Variants of an antibody Fv against a Chryseobacterium chalcone isomerase domain-containing protein

Target sequence: MKNVFMLALIFCASFCFAQKEDLKKTIKEESIGGSLDFTKTIEEKYSSAPFIRFGDILYNKKDFAILFWGAKVKHLGIESLDEAIKLWEEIHKKKLTKSENKALKTGFETKFE

Starting Fv, with heavy and light chains each numbered sequentially: VH: EVQLLESGGDLIQPGGSLRLSCAASGVAVSKSAMSWVRQAPGKGLEWVSIIYASGRIEYADSVKGRFTISRDNSKNTLYLQMHSLRAEDTAVYYCARESIYTPMDVWGKGTTVTVSS VL: DIVMTQSPSFLSASVGDRVTITCRASQGISDYLAWYQQKPGKAPKLLIQAADYLLSGVPSRFSGSGSGTEFTLTISSLQPEDFATYYCQQFEDPPFTFGQGTKVEIK

The predicted pose of the binder on its target:
């Protein structure tokens, strides 16, 4: 019983790690030009406005697309803001600017129903 | 149409206190970000404070600890409570609101505060 | 604090002149910049937001450009009603600082 429980814990940890790597791979593949690239959707929906208000803050369209990406990767199962930041910067091969970081944080931390 | 009207500016001695009001119409102060901006005689514009629709508040460092922004939603009025006034606080004080698409698109006429011995 | 620096602080121009005012931010502000016009004894009037987006009712001779740290306001053909002081303001991060202003006077 003790040994079976230990094997189950080891298997669960390995399986969780594999699922997390599959999730990150999917996000990397879909964030530029794919289903997690919200650039076109935001441009089409807000074509007549330079800014979009979310909560207290006005965001430009580029930053709002990052906000939405942050919300989506949280929903998909990215566990921490630090992971989301690292993933975004890896995907786009650049550091987040101050406004981009604010947008990503807002999206990631907002609870959507 | 959104309109803003400031009042409460006066001549006051250094160290004194004063409360400015900004009466709003055509918008609920609770549903917009509202700002105070001041302009010393012959000088440029200086941002002072903002209260967001959520109630979150920010201040310029020059007034932090001395000024308090607030609102009374039942009177649809924005306030700036000023304490420990200094000569450098002498200015015309404007209130302004943020629209859904723009910061500070509507301004009041201003009210004048003079801090002099 | 993000420091906004306008150039020139003062300019003298004739009706019909093309006028260019620059605004520089001490750090990147993307396109979170607005331009205001202020006439003596009056409140400021918003002309341009998002660095280049002209507000409704503002004459088309006004235009804005720039992103990051460098921005310009251009009046393509100066009119008598355009003699005023112009301010830029950043909205990227509080405190939401203004430039020191550019006074445009008749030559």
């Amino acid at each position: 019983m003790k040994n079976v429980f230990m094997l189950a814990l080891i298997f669960c940890a390995s399986f969780c790690f594999a699922q997390k790597e599959d999730l990150k791979k999917t996000i990397k593949e879909e964030s530029i030009g794919g289903s997690l690239d919200f650039t076109k959707t935001i441009e089409e929906k807000y074509s007549s406005a330079p800014f979009i208000r979310f909560g207290d803050i006005l965001y430009n369209k580029k930053d709002f697309a990052i906000l939405f990406w942050g919300a989506k990767v949280k929903h998909l199962g990215i566990e921490s803001l630090d992971e989301a930041i690292k993933l975004w910067e890896e995907i786009h091969k650049k550091k987040l600017t101050k406004s981009e970081n604010k947008a990503l944080k807002t999206g990631f931390e907002t609870k959507f129903e | 149409e959104v309109q803003l009207l400031e009042s409460g500016g006066d001549l006051i001695q250094p160290g004194g206190s004063l409360r400015l009001s900004c009466a709003a119409s055509g918008v609920a102060v609770s549903k917009s970000a509202m700002s105070w901006v001041r302009q010393a005689p012959g000088k440029g514009l200086e941002w002072v404070s903002i209260i967001y629709a959520s109630g979150r508040i920010e201040y310029a460092d020059s007034v932090k600890g001395r000024f308090t922004i607030s609102r009374d939603n039942s009177k649809n009025t924005l306030y700036l409570q000023m304490h420990s006034l200094r000569a450098e606080d002498t200015a015309v004080y404007y209130c302004a609101r943020e629209s859904i698409y723009t910061p500070m698109d509507v301004w009041g006429k201003g009210t004048t505060v003079t801090v002099s011995s | 604090d993000i420091v906004m620096t306008q150039s020139p602080s003062f300019l003298s121009a004739s009706v019909g002149d093309r006028v260019t005012i620059t605004c520089r931010a001490s750090q990147g502000i993307s396109d979170y910049l607005a331009w205001y016009q202020q006439k003596p004894g009056k409140a400021p009037k918003l002309l341009i937001q998002a660095a280049d987006y002209l507000l409704s009712g503002v004459p088309s001779r006004f235009s804005g450009s720039g992103s990051g740290t460098e921005f310009t306001l251009t009046i393509s053909s100066l009119q008598p009603e355009d003699f005023a002081t112009y301010y830029c303001q950043q909205f990227e991060d509080p405190p939401f600082t203004f430039g020191q202003g550019t006074k445009v006077e008749i030559k």

All structures and binding outcomes here are computed predictions, and none has been measured.

1. The first mutant combines heavy E98R and light Y32V. Heavy E98 forms a salt bridge with target R53, while light Y32 lies against target F51, Y59 and S99 and hydrogen-bonds to target D63 and the N60 backbone. If these swaps are made, binding is predicted to be much poorer than for the starting parent. No reliable pose emerges, so charge reversal and loss of the ring remain only plausible causes.

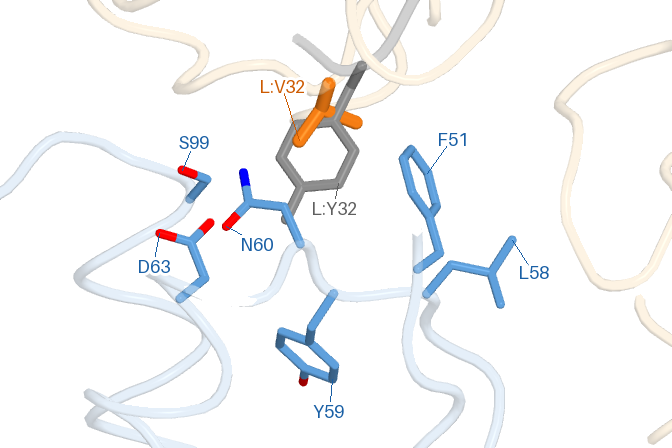
Light Y32V near target F51, N60 and D63, with the old side chain gray, the new one orange and target residues blue. Dashes in these pictures mark polar contacts in a single prediction; the discussion ignores those that don't recur across predictions.

2. Heavy I100Q and light D31N replace an isoleucine that grazes target R53 and L58 and an aspartate hydrogen-bonded to target N60. Bearing these swaps, the Fv is predicted to bind more strongly, and it becomes the parent. The new residues make the same contacts as the old, leaving the gain unexplained.

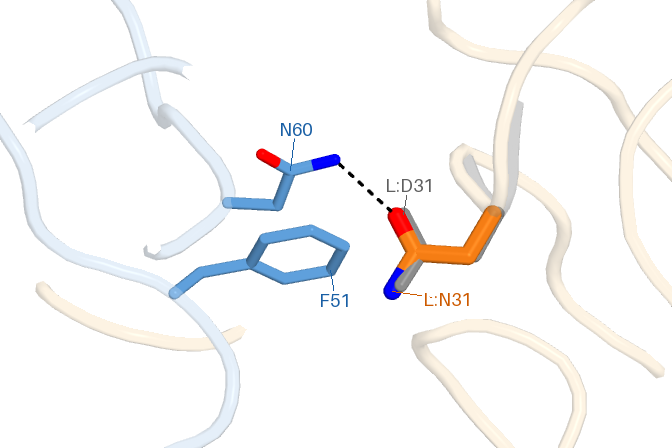
Light D31N beside target F51 and N60.

3. Heavy S54F and heavy E98R replace a serine hydrogen-bonded to target D56 and the glutamate paired with target R53. For this mutant, predicted binding is much lower. Heavy F54 keeps only its backbone hydrogen bond, heavy R98 brings positive charge near target R53, and heavy R56 loses its salt bridge to target D56. Repulsion and lost polar contacts probably both contribute.

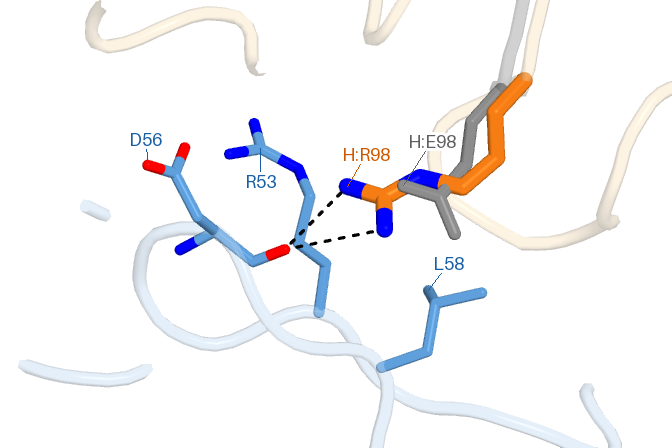
Heavy E98R with target R53, D56 and L58.

4. Light S30D and light E92L alter a serine hydrogen-bonded to target N60 and a glutamate hydrogen-bonded to the target S99 backbone. After these swaps, the Fv is expected to gain affinity, and both are carried forward. Light D30 bonds to target N60 and S99 and forms a salt bridge with target K62, despite nearby target D63. Light L92 rests against target K98 and S99, and light Q27 gains a hydrogen bond to target K98. The new charge pair, the leucine packing or both may be responsible.

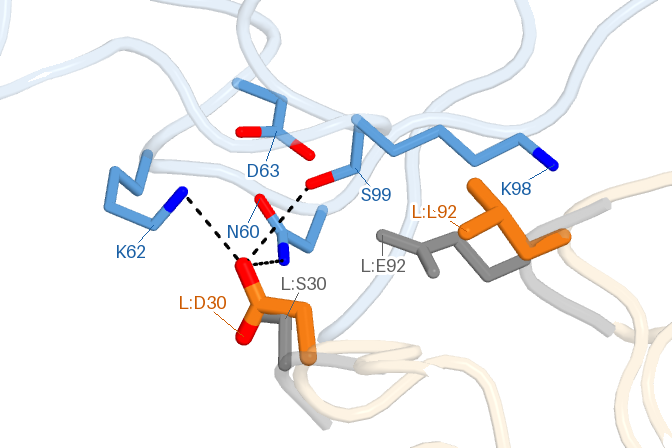
Light E92L and S30D among target N60, K62, D63, K98 and S99.

5. Heavy S99W changes a residue whose backbone bonds to target R53, and light Y32N removes the ring lying against target F51. If both are made, binding is predicted to be much poorer. The complex cannot be modelled with confidence, so crowding by tryptophan and lost tyrosine contacts are conjectures.

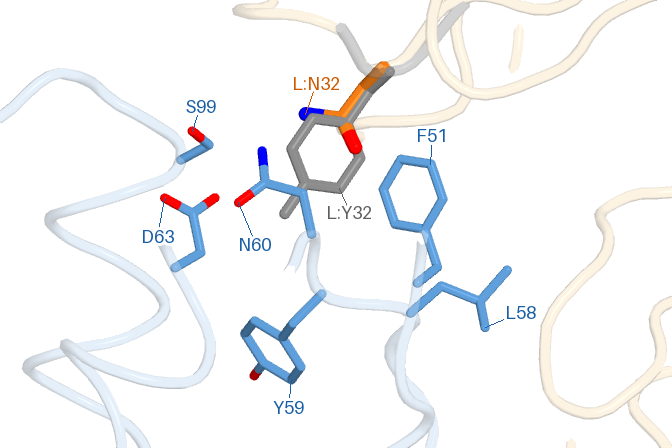
Light Y32N with target F51, Y59, N60 and D63.

6. Light Y32N, which removes the same ring, is now paired with heavy A53R, at an alanine in marginal contact with target D56. Bearing these swaps, the Fv is predicted to bind less strongly. Light N32 touches target F51 and bonds to target S99 but no longer holds target N60 or D63. The new heavy arginine approaches target R53, which loses its salt bridge to heavy E98. Either disruption could explain the decline.

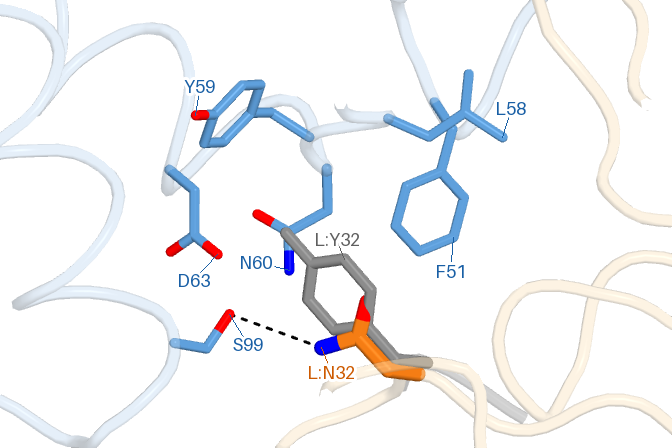
Light Y32N with target F51, N60, D63 and S99.

7. Heavy Y52E replaces a ring resting on target D56 and I57, and light Y32F deletes the hydroxyl that bonds to target N60 and D63. For this pair, modelled binding is lower. Heavy E52 sets an acid beside target D56, while light F32 still meets target F51 and S99 but makes no hydrogen bonds. The hydroxyl may matter, although repulsion could also account for the loss.

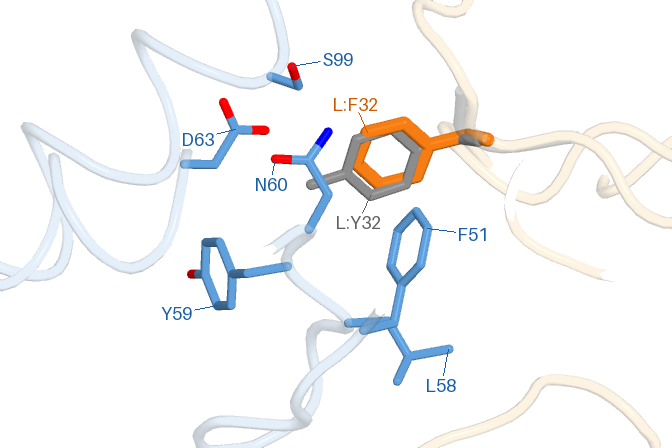
Light Y32F near target F51, N60, D63 and S99.

8. Heavy R56L and light D30F replace the salt-bridge partners of target D56 and K62, respectively. After these swaps, the Fv is expected to show a large loss in affinity relative to the parent. Heavy L56 scarcely reaches target D56, and light F30 leans on target N60 and K62. Nonpolar contact seems a poor substitute for one or both charge pairs.

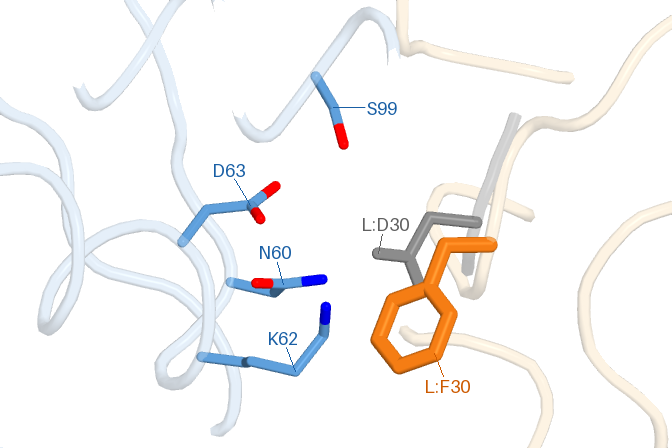
Light D30F beside target N60, K62, D63 and S99.

9. Heavy P103Y alters a proline touching target L58, and light Y53V replaces a tyrosine that covers target P50 and bonds to the target S48 backbone. If these swaps are made, predicted binding is comparable, and the parent is retained. Light V53 keeps the target P50 contact without the hydrogen bond, while heavy Y103 reaches target F51 as well as L58. Added packing may offset the losses.

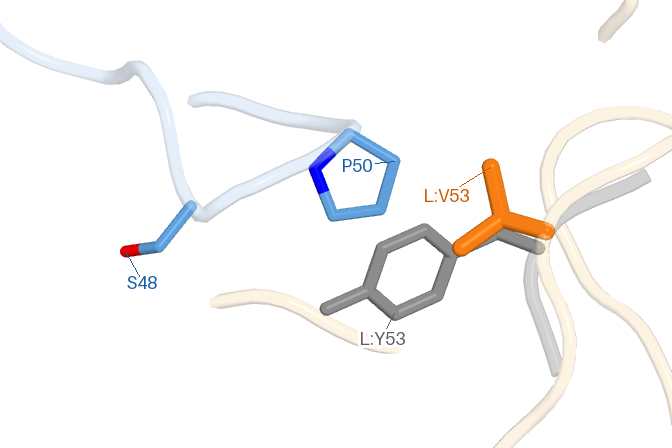
Light Y53V with target S48 and P50.

10. Heavy Y101F and light Y32E replace tyrosines that contact target A49 and the target surface around F51, N60 and D63, respectively. Bearing both, the Fv is predicted to bind far less strongly. Heavy F101 preserves its contact, whereas light E32 loses the hydrogen bonds and places negative charge near target D63. The light swap is therefore the likelier cause, although it is not tested alone.

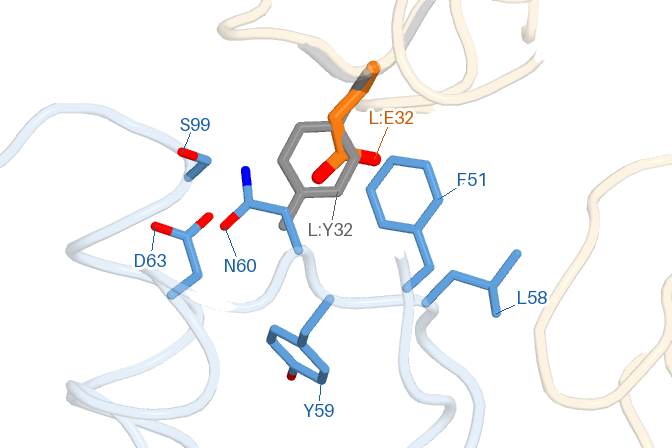
Light Y32E near target F51, N60 and D63.

11. Light N31M changes an asparagine that touches target F51 and bonds to target N60, and light Y53F removes the hydroxyl bonded to target S48. For this mutant, computed binding is much lower. Light M31 only brushes target F51, and light F53 keeps just the target P50 contact. The missing hydrogen bonds are the probable cause.

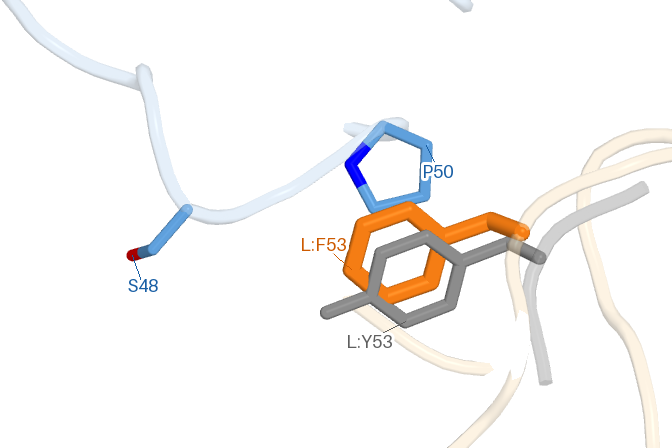
Light Y53F with target S48 and P50.

12. Light N31Q and light Y53W alter the same partners of target N60 and S48. After these swaps, a large loss in affinity is predicted. Light W53 spreads over target S48, A49 and P50 without hydrogen bonding, and light Q31 no longer engages target N60. Since glutamine retains an amide, side-chain length may matter at light 31.

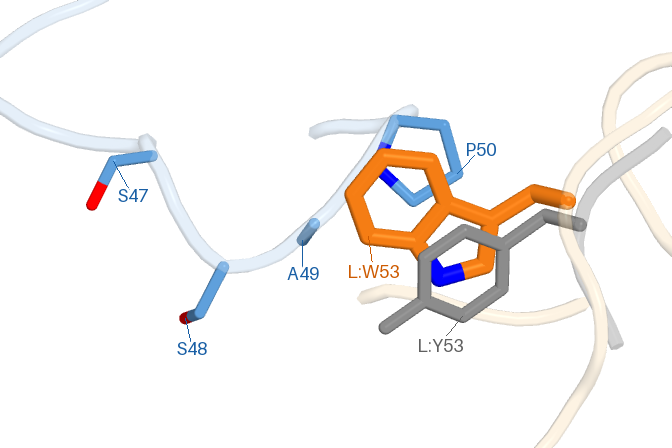
Light Y53W beside target S48, A49 and P50.

13. Light N31H again replaces the partner of target N60, and light Q49N shortens a framework residue lying against target P50. If both are made, binding is expected to be much poorer. Neither new residue makes more than glancing contact, and light L92 parts from target K98. The position shared with mutants 11 and 12 suggests, without proving, that light N31 is important.

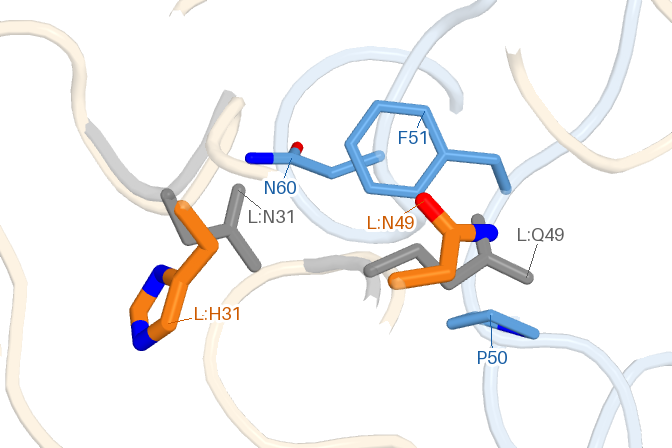
Light Q49N and N31H with target P50, F51 and N60.

14. Heavy Y52H and heavy T102F replace the ring on target D56 and I57 and a threonine that skims target L58. For these swaps, predicted binding is about steady, and the parent stays. Heavy H52 retains target D56 and heavy F102 reaches target P50, but light Q49 and A50 lose contact with that proline. The mutant appears to trade one set of contacts for another.

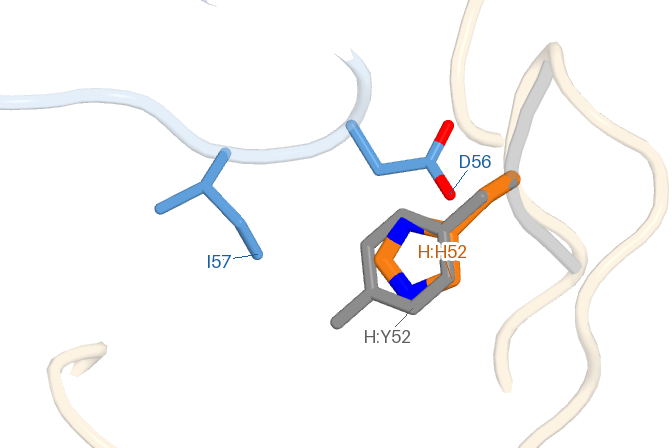
Heavy Y52H beside target D56 and I57.

15. Heavy A33P changes an alanine that hardly reaches target R53, and light D93E lengthens an acid paired with target K98 and K102. After these swaps, the Fv is predicted to gain affinity, and it becomes the parent. Heavy P33 sits against target R53, which gains hydrogen bonds from heavy Q100 and T102. Light E93 keeps only the salt bridge to target K98, so a closer fit around target R53 is a plausible explanation, though neither swap is isolated.

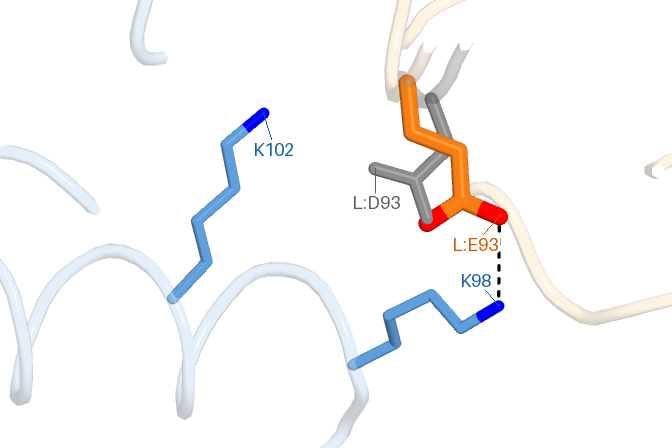
Light D93E with target K98 and K102.

16. Light A50N and light Y53W replace an alanine against target P50 and F51 and the tyrosine bonded to target S48. Bearing these swaps, the Fv is predicted to bind less strongly. Light N50 keeps the alanine's contacts, light W53 covers more surface but lacks the hydrogen bond, and light N31 loses contact with target F51. The added bulk may disturb the local fit.

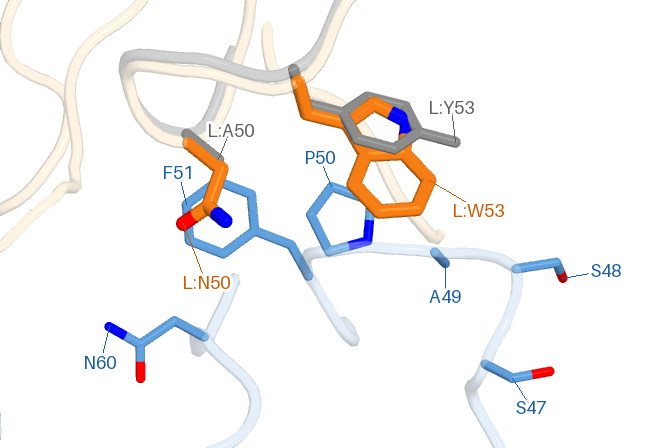
Light Y53W and A50N near target S48, A49, P50 and F51.

The best design is mutant 15, which carries heavy A33P and I100Q with light S30D, D31N, E92L and D93E. Its interface is modelled confidently, and it is predicted to bind far better than the starting Fv.

Final sequence: VH: EVQLLESGGDLIQPGGSLRLSCAASGVAVSKSPMSWVRQAPGKGLEWVSIIYASGRIEYADSVKGRFTISRDNSKNTLYLQMHSLRAEDTAVYYCARESQYTPMDVWGKGTTVTVSS VL: DIVMTQSPSFLSASVGDRVTITCRASQGIDNYLAWYQQKPGKAPKLLIQAADYLLSGVPSRFSGSGSGTEFTLTISSLQPEDFATYYCQQFLEPPFTFGQGTKVEIK

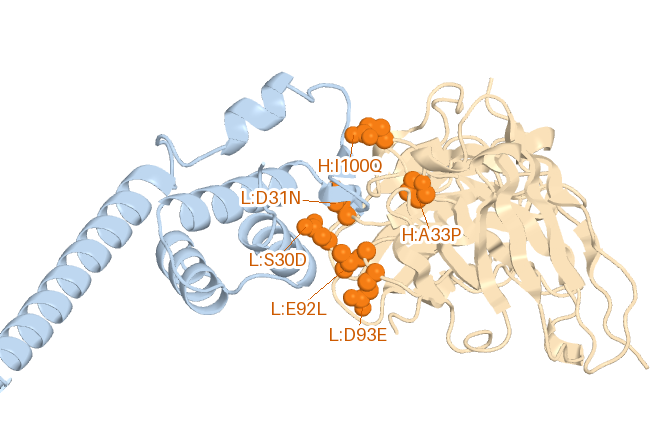
The final complex, with the target pale blue, the Fv pale orange and side chains that differ from the start as orange spheres.

Because the swaps come in pairs, preferences at single positions are inferences. The predictions favor complementary charges: heavy E98 at target R53, heavy R56 at target D56, and acids at light 30 and 93 facing target K62 and K98. They also favor side chains that both pack and hydrogen-bond, namely light N31 and Y32 around target F51 and N60, and light Y53 at target S48 and P50. Nonpolar heavy P33 and light L92 accompany gains, while heavy 52, 102 and 103 and light 53 tolerate some paired changes. The predictions disfavor positive charge near target R53, acids at heavy 52 or light 32, and larger side chains that sacrifice a hydrogen bond or salt bridge.